Side-chain requirements of a minibinder against a DUF3795 domain-containing protein

The target is a DUF3795 domain-containing protein. Its site combines helical residues, including W36, N40, Y63, M67 and P96, with loop residues such as N41, P43 and I44.

Target sequence: MKQLIACCGLDCESCDARIATVNNDNQLREETARKWSVLNNAPITSEMINCLGCRTEGVKTVYCSNMCEIRKCVLEKRFNTCGDCKELDNCQIVAPIFQHAPNAKENLRSLKTT

The starting binder has 67 residues, with three helices and a loop joining the second to the third.

Starting sequence: NLVLTREEYREILREAKRVYLDDSYSERAREEAREMLAALAQYAAAGIPMPISAERLRRFLREAIAQ

Computed backbone of the complex, before any changes:
Amino acid sequence: MKQLIACCGLDCESCDARIATVNNDNQLREETARKWSVLNNAPITSEMINCLGCRTEGVKTVYCSNMCEIRKCVLEKRFNTCGDCKELDNCQIVAPIFQHAPNAKENLRSLKTT
Amino acid sequence: NLVLTREEYREILREAKRVYLDDSYSERAREEAREMLAALAQYAAAGIPMPISAERLRRFLREAIAQ
């Protein structure tokens, strides 16, 4: 779904946190919390696994709400995504996303109208 | 740059854990530290760099602690 493309172009379709939230799947929340806890040796709980995507009106992680520099920039400029920005190919804020997730830029391009 | 170095990531992770584990901080400060730990884990699981500077994350922790 096109609304599952984040401001930066990441595709949230396969994100466990979003899938668990959309489906109210508490087993997946618990599995996701265990995985995240192991990665950082930190106490991540199933109650923290809530995200409907950074471009929706629904619940988001605290990072997406308050910290993400890409989402902050998109909102300040009143864009829908970085794909609406003339500096897309030269932006140092979003470039690391494209380097690590090459499909992200193409996802942003696919959101454009014909 | 808005990408954490490996050293910055480790330092911020360590500091967020310290705040969460020290019950001399307020409940709200400890919860904000745990939310930062969750965000770090989310991006690590995806293999994607967090688009935020170390200065912004350190400021977030300072503001959480000040409460």

Nothing here was measured: all structures and effects on binding are model predictions. Each trial mutates the incumbent, the best binder so far, and is judged against it.

1. For P51A, the model expects binding to rise. This loop position keeps its backbone hydrogen bond with target E69 and its packing on target I70. Alanine also has the backbone NH that proline lacks, and a new hydrogen bond to target Y63 plausibly explains the gain. P51A is carried forward.

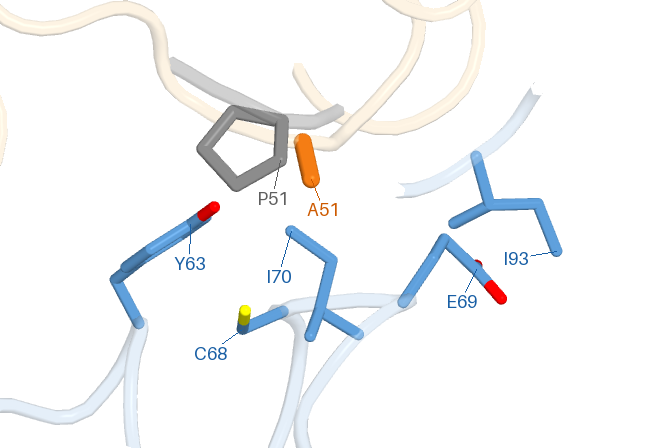
P51A beside target Y63, E69 and I70, with the old side chain gray, the new one orange and target residues blue. These views use one predicted model apiece and draw its polar contacts as dashes; the description keeps to bonds found in a majority of the models.

2. Given A41G, the model would expect diminished binding. The helix 2 alanine rests against target W36 and I44, which glycine only grazes. Losing the methyl group may cost packing or helix stability in this background.

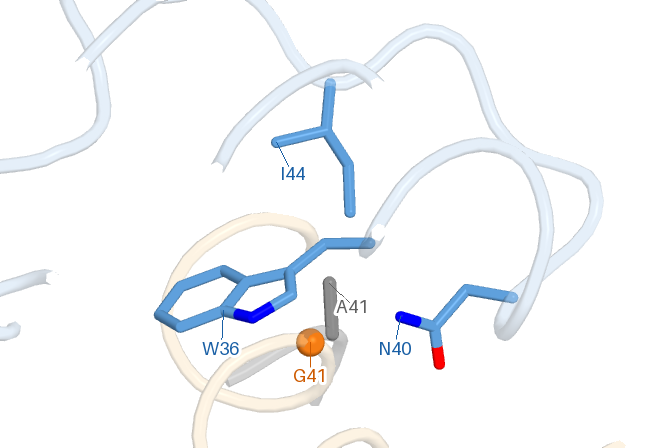
A41G with target W36, N40 and I44.

3. Once A51K is made, the binder is predicted to grip the target far more loosely than the incumbent does. No reliable pose emerges. Alanine sits against target Y63, E69 and I70, where a long, charged side chain is probably hard to accommodate.

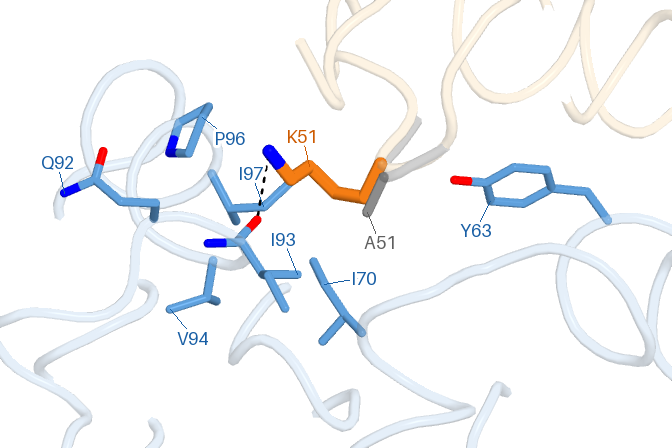
A51K with target Y63, I70, I93 and P96.

4. For A41G/P49R/F60M, the model expects binding to fall sharply. Glycine again loosens contact with target W36, and the loop arginine only skims target P96, I97 and H100, against which proline had nestled. Methionine in helix 3 preserves packing on target M67. The lost proline contacts are a plausible contributor, though not isolated.

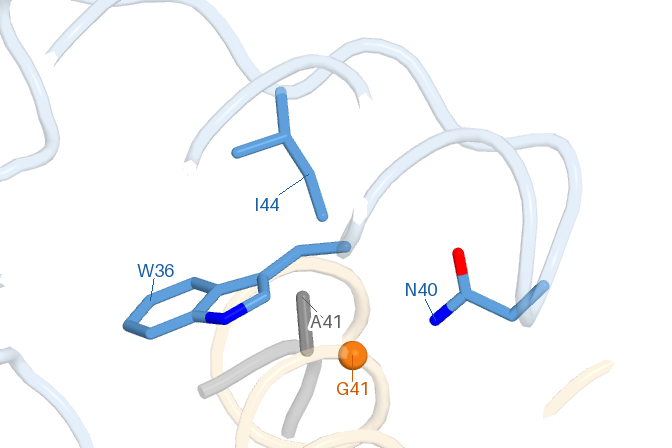
A41G, one of this trial's mutations, with target W36, N40 and I44.

5. Given L21A/A41L/A51F, the model would expect greatly diminished binding, and it cannot place the binder confidently. The mutations shorten a helix 1 leucine lying on target P43 and enlarge two interface alanines. Crowding is possible at either enlarged position.

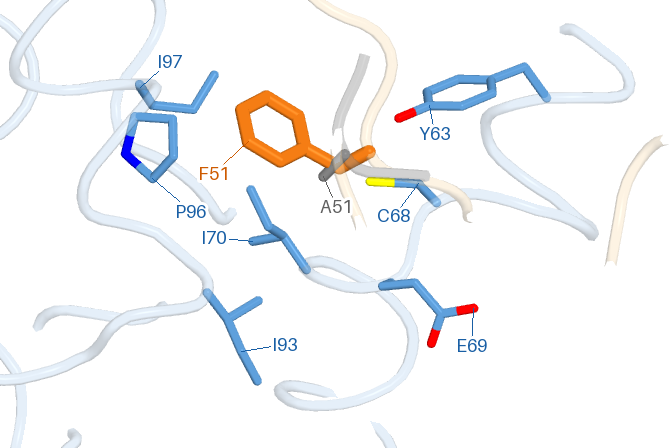
A51F with target Y63, E69, I70 and I97.

6. Once K17M/Y43D is made, the predicted grip is far looser than the incumbent's, with no dependable pose. Methionine cannot reproduce the helix 1 lysine's hydrogen bond to the target N41 backbone, while aspartate puts a charge where a helix 2 ring met target Y63. Either could be responsible.

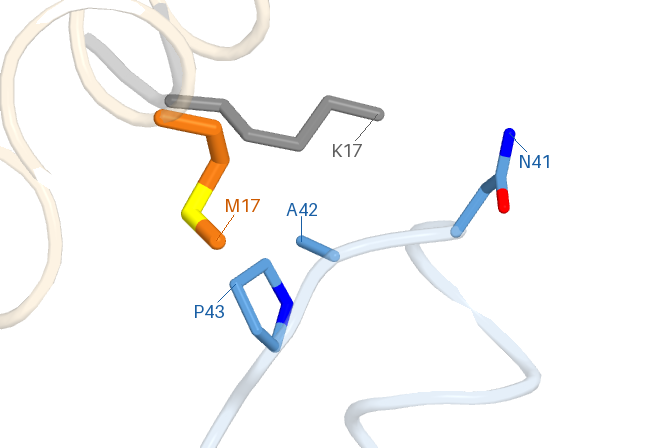
K17M, laid onto the earlier design's pose, with target N41, A42 and P43.

7. For L13Y, the model expects binding to fall. In helix 1, leucine lies against target N40, whereas tyrosine meets target A42. Binder K17 also loses its hydrogen bond to the target N41 backbone, suggesting that the larger ring disturbs its neighbor.

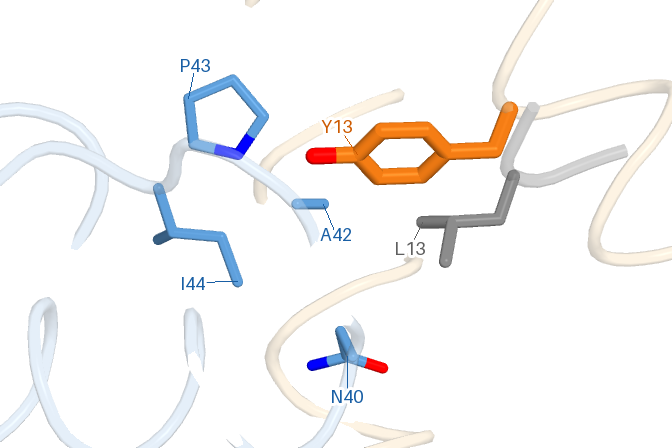
L13Y with target N40, A42, P43 and I44.

8. Given K17Y/E35D, the model would expect diminished binding. Tyrosine retains contact with target P43 but gives up the hydrogen bond to target N41, and binder Y20 and L21 slip off that proline. The helix 2 aspartate still meets target V62, so the visible losses lie in helix 1.

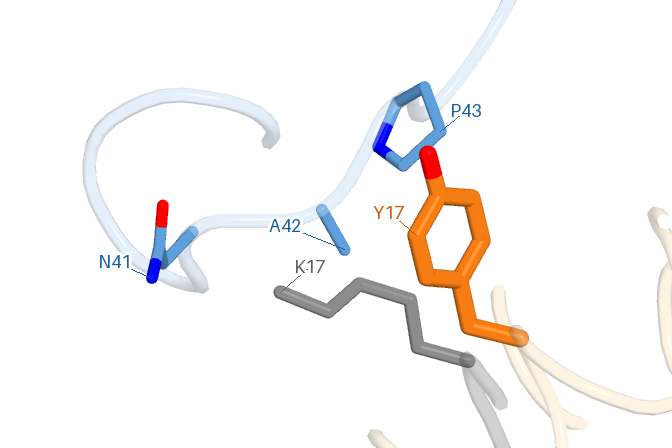
K17Y with target N41, A42 and P43.

9. Once L37K is made, the binder is expected to hold the target far more loosely, and its placement becomes uncertain. This helix 2 leucine only brushes target A42 and I44, so lost contacts explain little. Burying a charge or disturbing the binder's fold may be the cost.

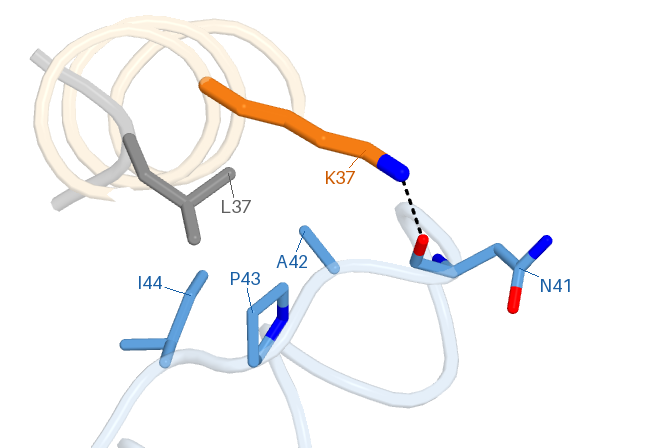
L37K with target N41, A42, P43 and I44.

10. For R34D, the model expects binding to fall steeply and finds no trustworthy pose. The helix 2 arginine hydrogen-bonds to the backbone of target E47 and lies along target M48. Aspartate is probably too short for that packing and may be repelled by the glutamate.

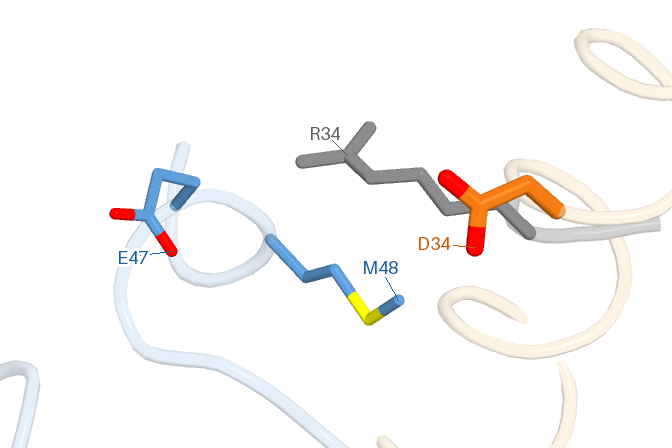
R34D with target E47 and M48.

11. Given Q42R/M50V, the model would expect diminished binding. Arginine in helix 2 still meets target W36, and valine in the loop still meets target Y63. These preserved contacts do not explain the decline, although helix 1 loses some packing on target A42, P43 and M48.

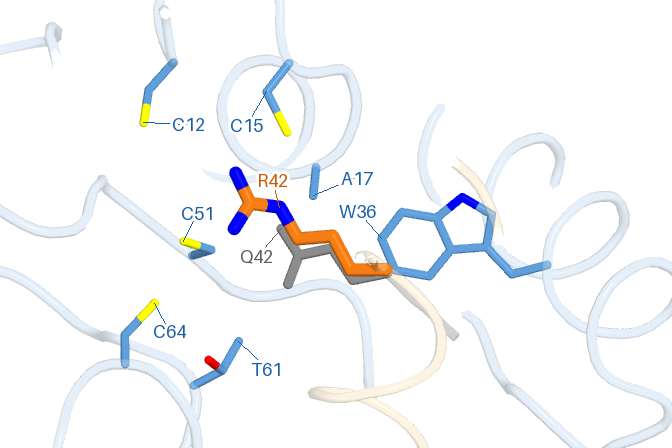
Q42R with target W36, T61 and C64.

12. Once Y20F/R34L/A44R is made, the binder is predicted to grip more tightly than the incumbent does. Phenylalanine in helix 1 stays on target P43. Leucine trades the hydrogen bond to target E47 for broader nonpolar packing across target P43, I44 and M48. Where a helix 2 alanine scarcely reached target N40, arginine hydrogen-bonds to it and to the target L39 backbone. The credit cannot be divided, and all three are carried forward.

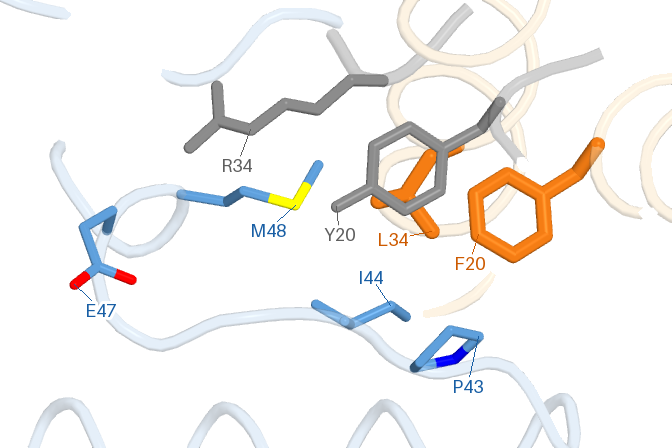
R34L and Y20F with target P43, I44, E47 and M48.

13. For E27P/A41G, the model expects binding to rise. Position 27, early in helix 2, makes no lasting target contact as either residue. Glycine again withdraws from target W36, but binder A45 now settles against that ring, and binder K17 regains its hydrogen bond to target N41. The contrast with trial 2 could reflect the proline or the mutations from trial 12. Both mutations are retained.

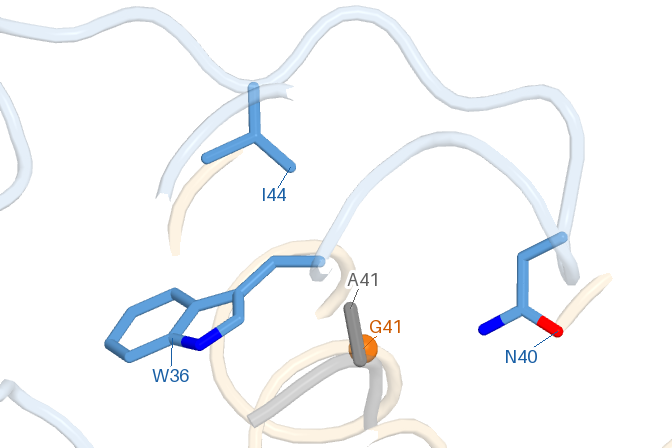
A41G in this background, with target W36, N40 and I44.

14. Given I52V, the model would expect greatly diminished binding. The shorter loop residue still touches target M67 and adds target Y63, while binder A45 leaves target W36. These modest shifts do not account for so large a loss; isoleucine's extra carbon may help support the loop.

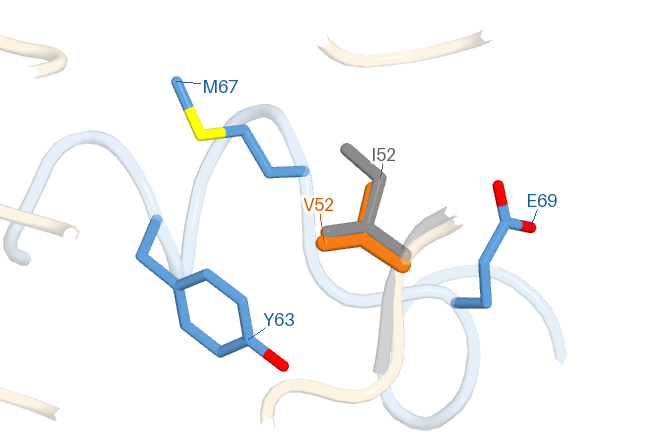
I52V with target Y63, M67 and E69.

15. Once K17R/L21Y is made, the predicted grip is about as tight as the incumbent's. Arginine keeps the hydrogen bond to the target N41 backbone, though not that to target N40. Tyrosine, replacing a leucine no longer in steady contact, only grazes target N41 and P43. The incumbent stands.

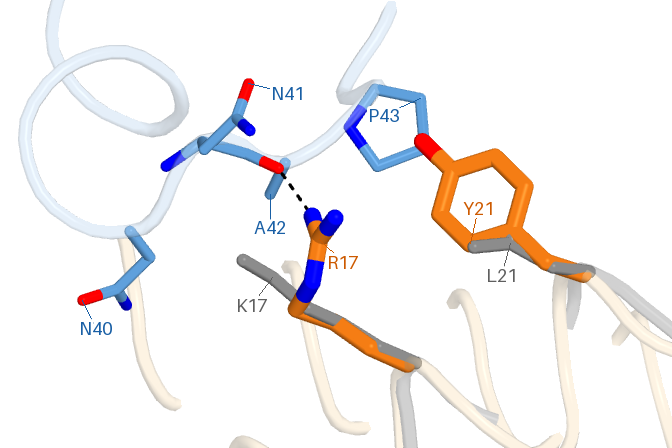
K17R and L21Y with target N40, N41, A42 and P43.

16. For K17R/A51V/I52V, the model expects binding to fall sharply. Arginine behaves as before, and binder V51 keeps the backbone hydrogen bonds while reaching target I93, P96 and I97. That added packing does not rescue a design containing I52V, which was very costly alone.

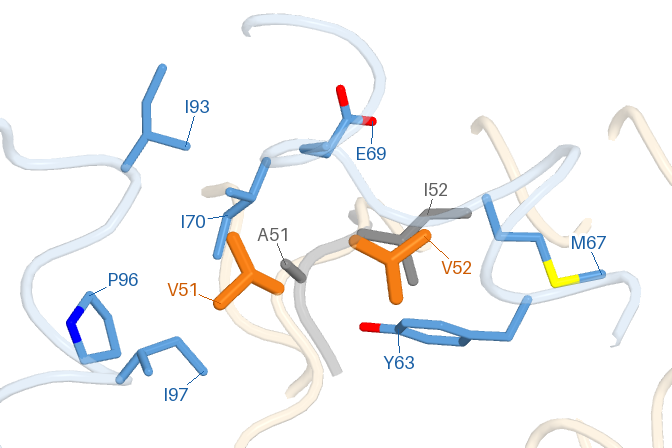
A51V and I52V with target Y63, M67, I70 and I97.

The best design is that of trial 13, carrying Y20F/E27P/R34L/A41G/A44R/P51A. Its interface is confidently modelled, and it is predicted to bind far better than the starting binder.

Final sequence: NLVLTREEYREILREAKRVFLDDSYSPRAREEALEMLAALGQYRAAGIPMAISAERLRRFLREAIAQ

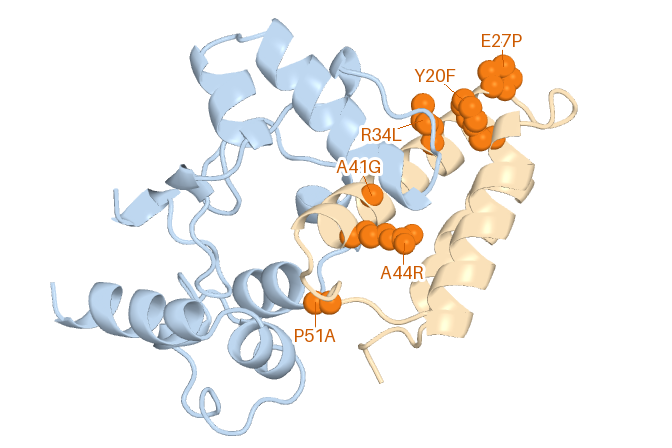
The final complex, with the target pale blue, the binder pale orange and side chains that differ from the start as orange spheres.

The predictions favor a binder loop with a small residue at 51, whose backbone can hydrogen-bond to target Y63 and E69, and isoleucine at 52 against target M67. Binder P49 on target P96 and H100, and binder Y43 on target Y63, appear worth keeping, although neither was changed alone.

Along the target stretch from L39 to M48, the favored design pairs hydrogen-bond donors with nonpolar packing. Binder K17 and R44 address the backbone there and the target N40 side chain, while binder L13, F20 and L34 cover target N40, P43 and M48. Position 41 is small in the favored designs, with glycine helpful or tolerated only alongside other changes.

The predictions disfavor lysine at binder positions 37 and 51, aspartate at 34, tyrosine at 13 and valine at 52.